Redesigning a minibinder against a bacterial Mrr domain protein

The target, from a bacterial type IV restriction endonuclease Mrr domain-containing protein, had this sequence: MANPSRDKGTRMETTAKRYLQASGWPQADRQPLRGDRDQGDLVVSRIPLIIAEVKYRDHAFSDAQLGRWLEETEREAVHAGADLGVLIVARKGVRVENWDAVMAANDWMLLLSGDEVLPTDAPWALRASLADWSRMALAWVEGLT

The 72-residue binder began as: MKYEGDEPALKFKGKKGEELPLVVMKKDEKAKPEKISSKEEVKKFLDNKKADVMFVFDKNKNLIEKFDIIYL

Folding the sequences together gives this model.
């Protein structure tokens, strides 16, 4: 018997991958399964190393749930040795470019300014569209060269 | 929405319509301190969960980005 939740998660990962490939990350790919560690669902970029975690829910979810997903994403980035991790939240009936991209506030500030400009000890994050994240992250990566 | 200064900027808007004074991003060391909130003021505003949205403006005063703020 099929596992509908796993199948939806795989489809969401593939949809996010294809969008990223089309939006400026031609080498974006799904992560292979790792033994006792998780390194995220997608590799968006290899140099710098950017990983993504993809979550899907049919229904509303709390900021606390987003926090747990973001903590998972940050642990996966550490395990991968990544320079950046992004949480992508897929939503039913929403075009992939309008899915949510979530990172800690100062990760966003690094993309926007290259410097931290906000207090780093506050437990908060920012949410924008996946399209906006992709645009900002591409600009950041290009500025590194 | 348009920012009035010459430098890239952040602006926060609270749930009751209150606004934190402008925070100028320091890509350019020429940003003037008297036109930005201190990190301490920004921290207090955020610690009290008063901000709902963050707006980012470019040096041409166009809105670049709008973020929803998530308190974890």
């Amino acid at each position: 018997m099929a596992n509908p939740s796993r199948d939806k998660g795989t489809r969401m990962e593939t949809t996010a991958k294809r969008y990223l490939q089309a939006s400026g990350w031609p080498q974006a790919d799904r992560q292979p399964l790792r033994g006792d560690r998780d390194q995220g669902d997608l590799v968006v970029s290899r140099i710098p190393l950017i990983i993504a975690e993809v979550k899907y829910r049919d229904h509303a979810f709390s900021d606390a749930q987003l926090g747990r997903w973001l903590e998972e994403t940050e642990r996966e980035a550490v395990h991968a040795g990544a320079d950046l991790g992004v949480l992508i939240v897929a939503r039913k009936g929403v075009r992939v470019e309008n899915w949510d991209a979530v990172m800690a506030a100062n990760d966003w500030m690094l993309l926007l300014s290259g410097d931290e400009v906000l207090p780093t000890d506050a437990p908060w994050a920012l949410r924008a569209s996946l399209a906006d994240w992709s645009r900002m992250a591409l600009a950041w990566v290009e500025g590194l060269t | 929405m348009k920012y009035e200064g010459d430098e890239p900027a952040l602006k926060f808007k609270g749930k009751k319509g209150e606004e934190l004074p402008l925070v100028v991003m320091k890509k350019d060391e020429k940003a003037k301190p008297e036109k930005i909130s201190s990190k301490e003021e920004v921290k207090k505003f955020l610690d009290n969960k008063k901000a709902d949205v963050m707006f980012v403006f470019d040096k041409n005063k166009n809105l670049i980005e709008k973020f929803d703020i998530i308190y974890l």

At the site, the binder's fourth strand ran alongside a target strand, with D68 and I70 making backbone hydrogen bonds to target R127 and A125. Binder F67 lay among hydrophobic side chains, E65 paired with target R135, and the binder's helix rested against the target loop around P119 and W124. All structures and binding effects here were computed, not measured.

1. F12→D + D47→R + V56→T yielded a binder predicted to grip the target far less firmly than the starting design. F12 had no steady contact, while D47 and V56 only grazed target A122 and L112. The candidate could not be placed reliably on the target. Replacing hydrophobic strand residues with polar ones may have undermined the binder's fold. The start remained the running best.

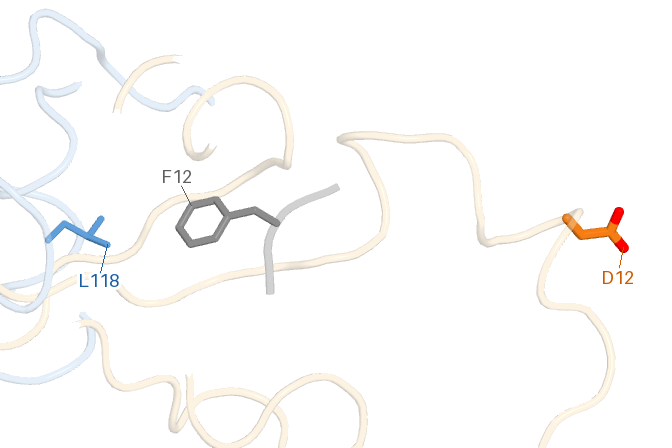
F12→D, laid onto the earlier design's pose near target L118, with the old side chain gray, the new one orange and the target blue. In every panel, a dashed line is a polar contact in that particular model; the description keeps to bonds found in a majority of the models.

2. Given P21→I + D47→N + V53→T, binding was expected to improve. Positions 21 and 53 had no steady contact before or after, and helix position 47 went from brushing target A122 to brushing P123 and W124. Elsewhere, binder F12, L22 and K39 gained packing against target V117, M109 and P119, while V42 and E65 lost some. The benefit may therefore have been indirect. All three substitutions were carried forward.

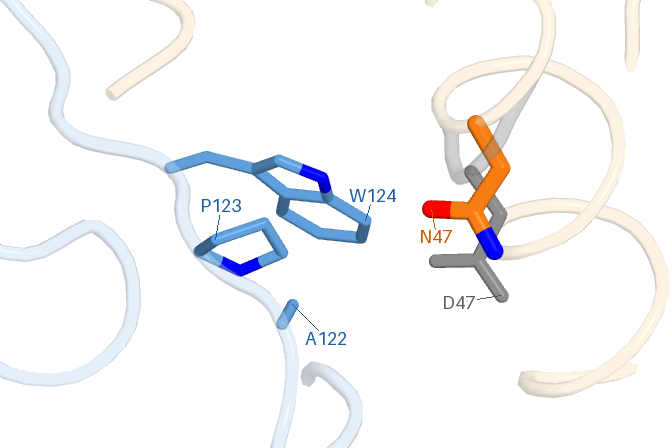
D47→N beside target A122, P123 and W124.

3. For E65→Q + L72→I, predicted binding moved in neither direction. Q65 traded the salt bridge with target R135 for hydrogen bonds to R135 and D132. At the binder's tail, I72 left target P123, W124 and A125 for target G67. The new contacts may have offset the losses, and the running best stood.

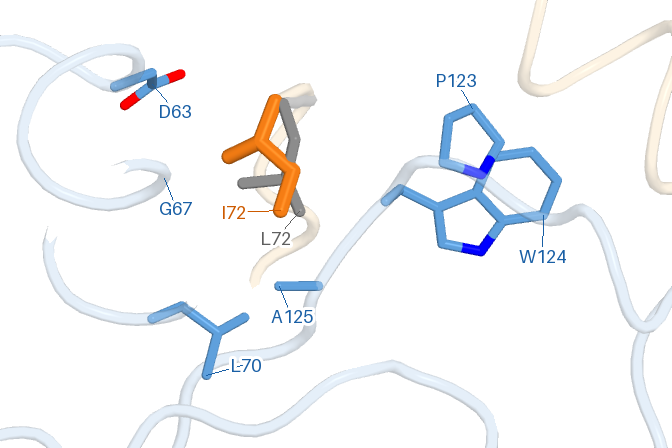
L72→I with target G67, P123, W124 and A125.

4. As a variant of the running best, F12→W + I70→V was a weaker predicted binder. The tryptophan reached beyond target S113 and V117 to M109, E116 and L118, while the shorter V70 kept its backbone hydrogen bond but lost target V102. Either extra bulk at 12 or thinner packing at 70 could have been responsible. Neither was kept.

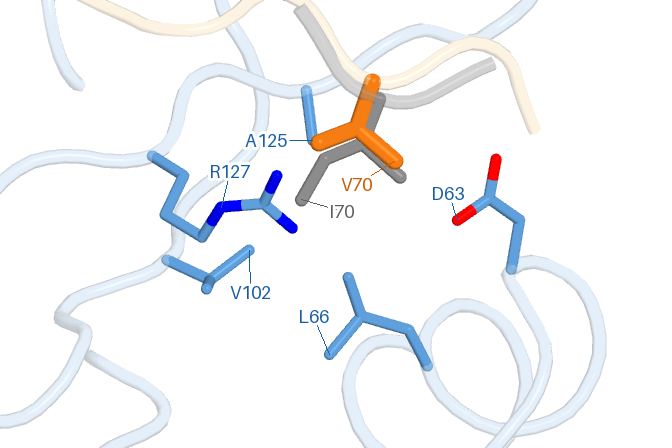
I70→V among target D63, L66, V102, A125 and R127.

5. K43→R + L46→Y + F67→L decreased the binder's computed affinity. R43 preserved the salt bridge to target D121, and Y46 touched target P123 as well as W124. L67 retained target W108 and L126 but lost L112, A128 and M136. Leucine seemed too small to span the patch that the aromatic ring had covered, and the candidate was dropped.

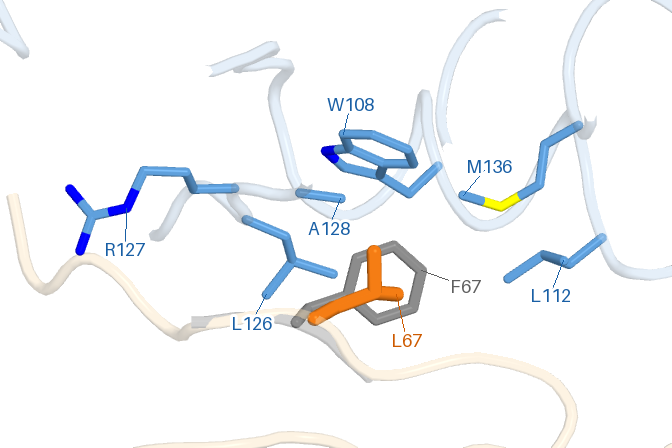
F67→L against target W108, L112, L126, A128 and M136.

6. K15→E + L46→Y + F67→L gave a far looser modelled grip and was discarded. Positions 46 and 67 behaved as in the previous candidate. In a binder loop, E15 kept the backbone bond to target L112 and added a hydrogen bond to G114, but stopped packing against L112 and W140. The steeper fall suggested that glutamate suited this spot poorly, although the two candidates also differed at 43.

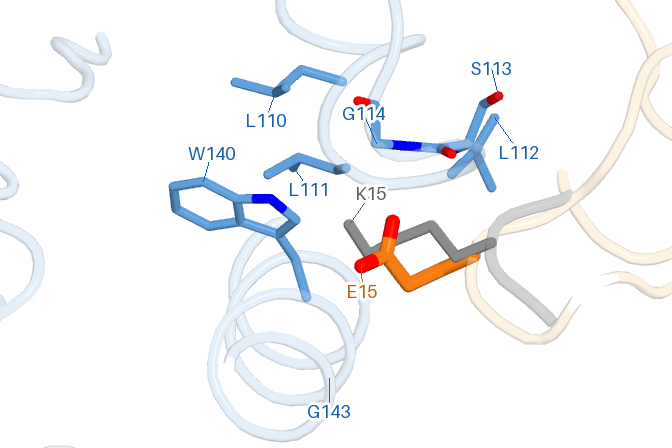
K15→E near target L112, S113, G114 and W140.

7. With M25→G + I36→E, the expectation was improved binding. Neither position, in the second strand and a loop respectively, made steady contact before or after, and binder L22 lost its packing against target M109. The contacts did not explain the gain. Both substitutions joined the running best.

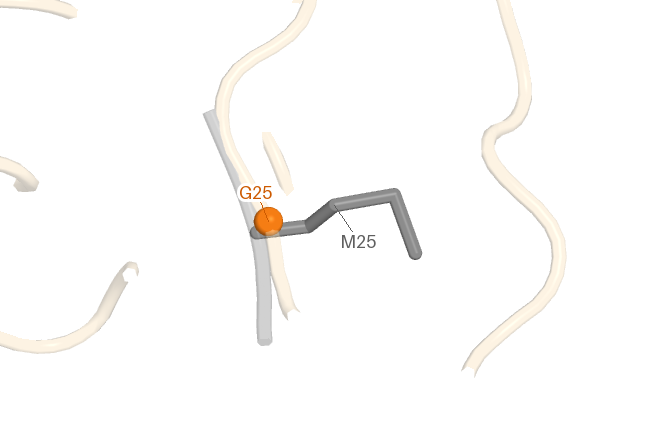
M25→G, with no target residue close enough to be drawn.

8. For L46→M + I69→V, predicted binding stayed about level. M46 leaned on target W124 as leucine had, and V69 kept target L126 while adding W124. These conservative hydrophobic exchanges appeared to be tolerated, but were not adopted.

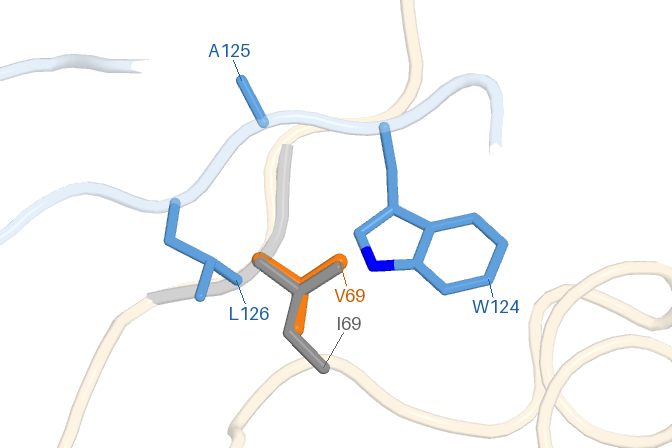
I69→V beside target W124, A125 and L126.

9. E65→D + F67→L + L72→M made a weaker binder in the predictions. D65 retained the salt bridge to target R135. L72 by now rested only on target A125, and methionine added target G67 and L70. L67 again lost target L112, A128 and M136, the likeliest source of the decline. The running best was unchanged.

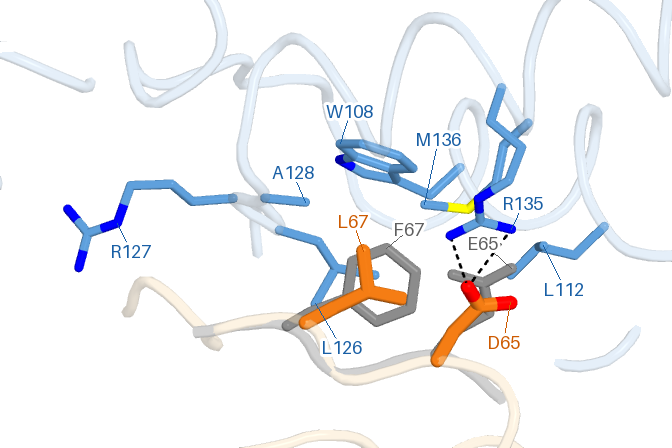
F67→L and E65→D with target W108, L112, L126, R135 and M136.

10. K15→N + D52→K lowered predicted affinity and was set aside. K15 had hydrogen-bonded to the backbone of target L110 and S113 while lying along L111 to S113. N15 bonded to target L111, L112 and G114 instead, and lost packing against L111. Lysine's long chain and charged tip may have suited these backbone carbonyls better, although the charge reversal at 52, which made no steady contact, could also have mattered.

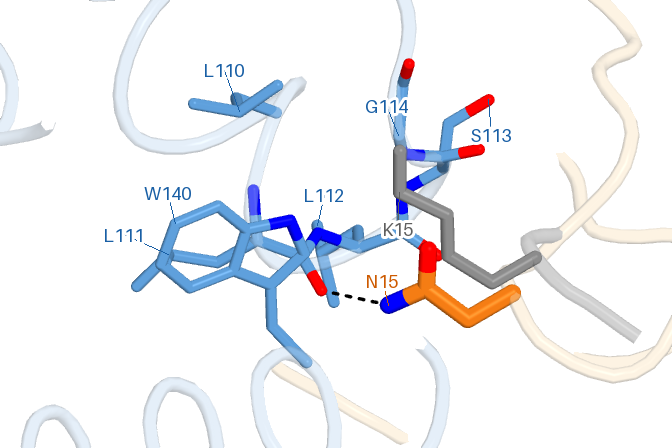
K15→N along target L110 to G114.

11. K15→P + N48→E + E65→L produced a binder expected to hold the target less firmly. Proline, which has no amide hydrogen or side-chain donor, lost the hydrogen bonds at 15 and merely rested against target L112. L65 packed against target D132 and M136 but could not pair with R135, and position 48 remained out of steady contact. Both polar losses plausibly contributed, and nothing was retained.

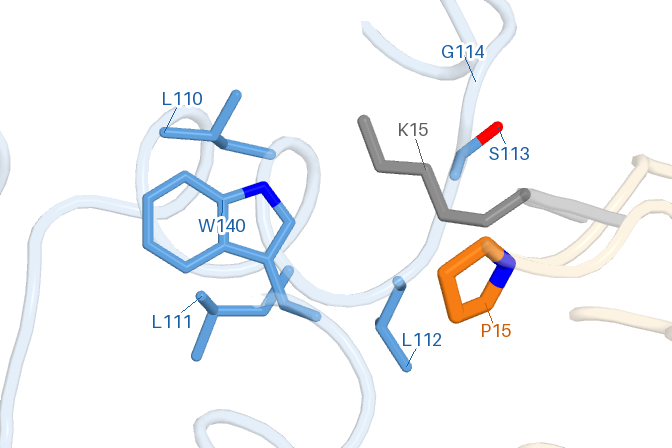
K15→P near target L110, L111, L112 and S113.

12. Given K39→R + F67→L, modelled binding was diminished. On the helix, R39 kept the hydrogen bond to the backbone of target E116 and added V117. L67 once more reached only target W108 and L126. With its partner substitution losing no contact, this rejected candidate was the clearest suggestion that the ring mattered.

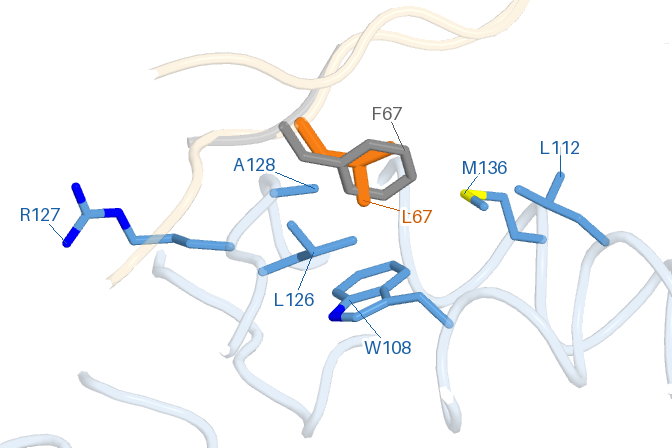
F67→L facing target W108, L112, L126, A128 and M136.

13. For K13→R + V42→A + Y71→Q, the predicted direction was downward. R13 kept a backbone hydrogen bond to target S113 but lost those to G114 and D115. Q71 only skimmed target W124, where tyrosine had packed, and position 42 was marginal either way. Looser attachment to this long target loop was a plausible cause, and the running best stood.

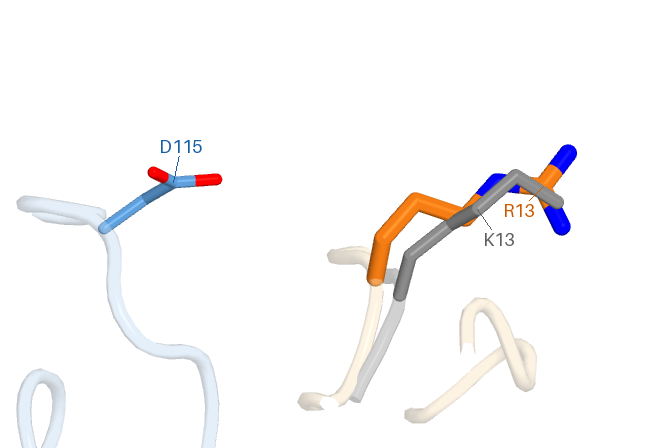
K13→R beside target D115.

14. L22→E + E65→D + L72→R was predicted to be a far weaker binder and was dropped. R72 gained a salt bridge to target E74 and a hydrogen bond to P123, while D65 still paired with target R135. However, E22 lost leucine's light touch on target V117 and L118, binder F12 came away from target S113 and V117, and binder K13 lost its bond to S113. A charge at 22 may have unsettled the binder's first strand.

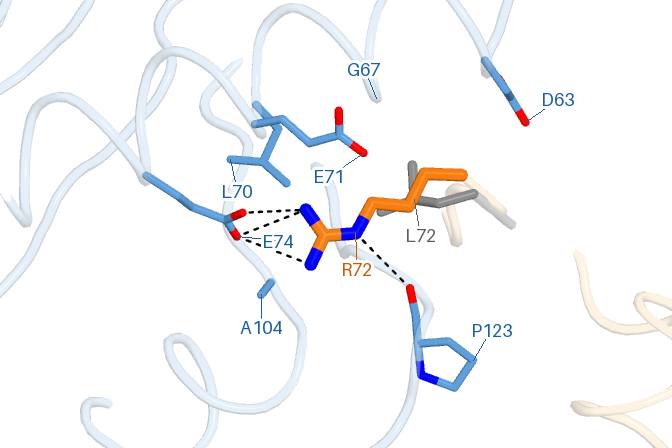
L72→R with target G67, L70, E74 and P123.

15. K43→L + E65→V + F67→V reduced computed affinity. L43 preserved the packing against target P119 and W124. V65 gave up the salt bridge to target R135, and V67, like leucine, fell short of target L112, A128 and M136. The fourth strand's losses seemed the likelier explanation, and none of the substitutions went forward.

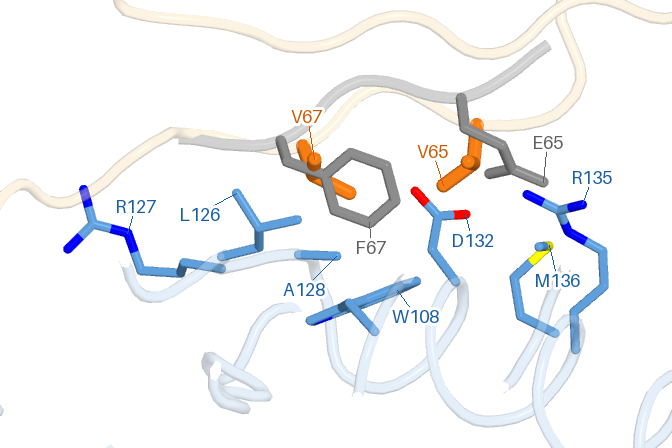
F67→V and E65→V with target W108, L126, R135 and M136.

16. K39→V + E65→Y + D68→Y yielded a looser predicted grip and was not kept. V39 exchanged the hydrogen bond to target E116 for packing against P119. Y65 lay against target L112 and M136, and Y68 kept its backbone pairing with target R127, but the salt bridges to R135 and R127 disappeared. The added packing apparently did not repay these combined polar losses.

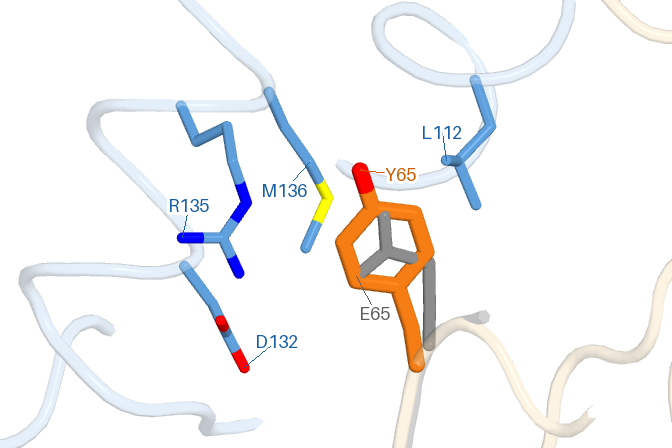
E65→Y among target L112, D132, R135 and M136.

17. With Y71→R + L72→F, binding was expected to be greatly diminished. Yet R71 still lay against target W124, and F72 added target L66, G67 and L70 to the existing contact with A125. The contacts offered no clear reason for so large a fall. The running best stayed in place.

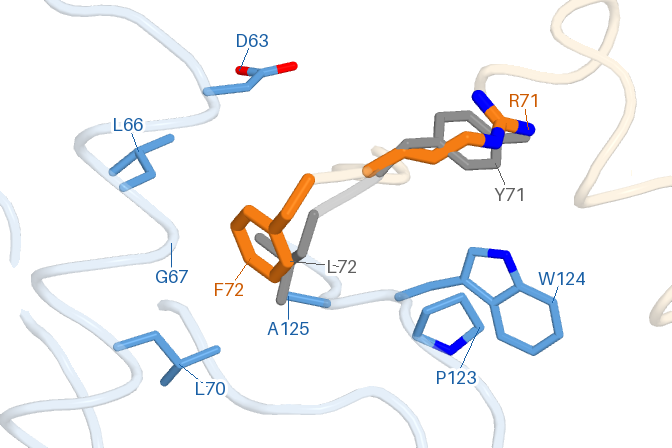
L72→F and Y71→R near target L66, G67, L70, W124 and A125.

18. For K39→I + D68→H + L72→Y, predicted binding showed no clear shift. I39 replaced the hydrogen bond to target E116 with packing against L118 and P119. H68 lost the salt bridge to target R127 but kept the backbone pairing, and Y72 spread across target G67, L70, E71 and P123 to A125. Packing may have balanced the polar losses, and an aromatic residue at 72 was evidently tolerable in this company. The candidate was not adopted.

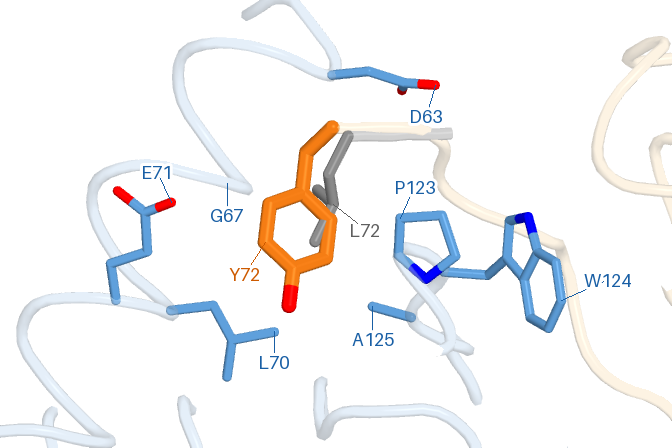
L72→Y with target G67, L70, E71 and P123 to A125.

19. K15→R + I70→V + L72→K was modelled as about as effective a binder as the running best, and did not replace it. R15 kept the backbone bond to target L112 and reached W140, but lost the bonds to L110 and S113. V70 lost target V102 and R127, while K72 gained target G67 and L70 and a hydrogen bond to P123. Valine at 70 thus seemed either inexpensive or compensated here.

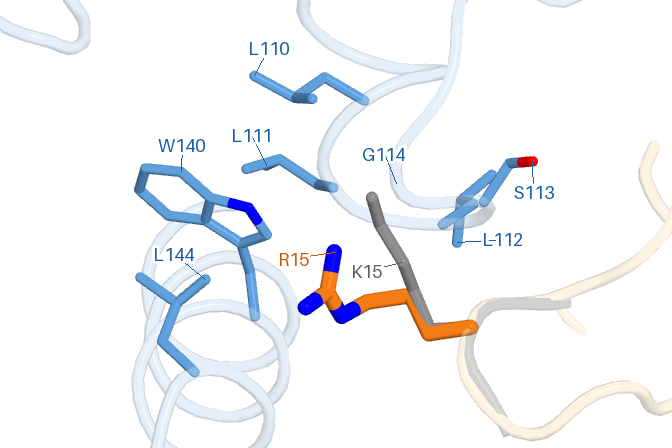
K15→R near target L111, L112, S113 and W140.

The overall best was candidate 7, carrying P21→I + M25→G + I36→E + D47→N + V53→T. It was predicted to bind far better than the start, with a confidently modelled interface.

Its sequence was: MKYEGDEPALKFKGKKGEELILVVGKKDEKAKPEKESSKEEVKKFLNNKKADTMFVFDKNKNLIEKFDIIYL

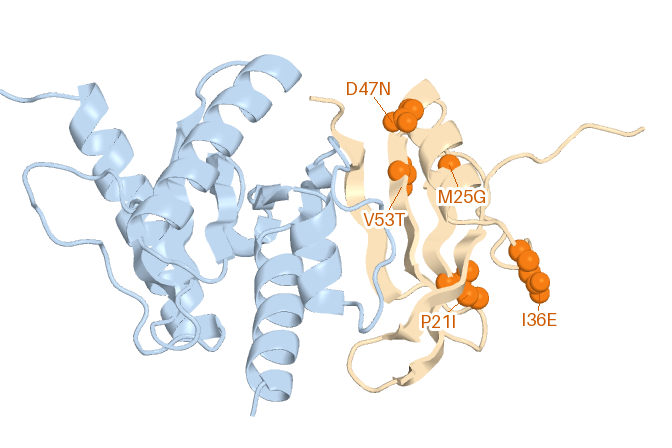
The final complex, with the target pale blue, the binder pale orange and side chains that differ from the start as orange spheres.

What, then, did this target want? The predictions favored a binder strand paired with the backbone of target A125 and R127, with phenylalanine at 67 covering target W108, L112, L126, A128 and M136. Every candidate with a smaller residue there fared worse, though none changed it alone. Around it, the best design placed hydrophobic M54 and I69 on target L126, I70 against target L66 and V102, and K43, L46 and Y71 on target W124. Acidic residues at 65 and 68 met target R135 and R127, although each salt bridge was lost in a candidate that held level.

Along target L110 to V117, the predictions favored binder F12, the backbone hydrogen bonds of K13, and a long, positive side chain at 15. They argued against combinations that put acids at 12 or 22, or glutamate, asparagine or proline at 15. Position 72 accepted varied side chains, but extra contacts there never came with a predicted gain, and both candidates that replaced Y71 declined. The predicted improvements came from grouped substitutions at or beyond the rim of the interface, with the main contact residues left in place.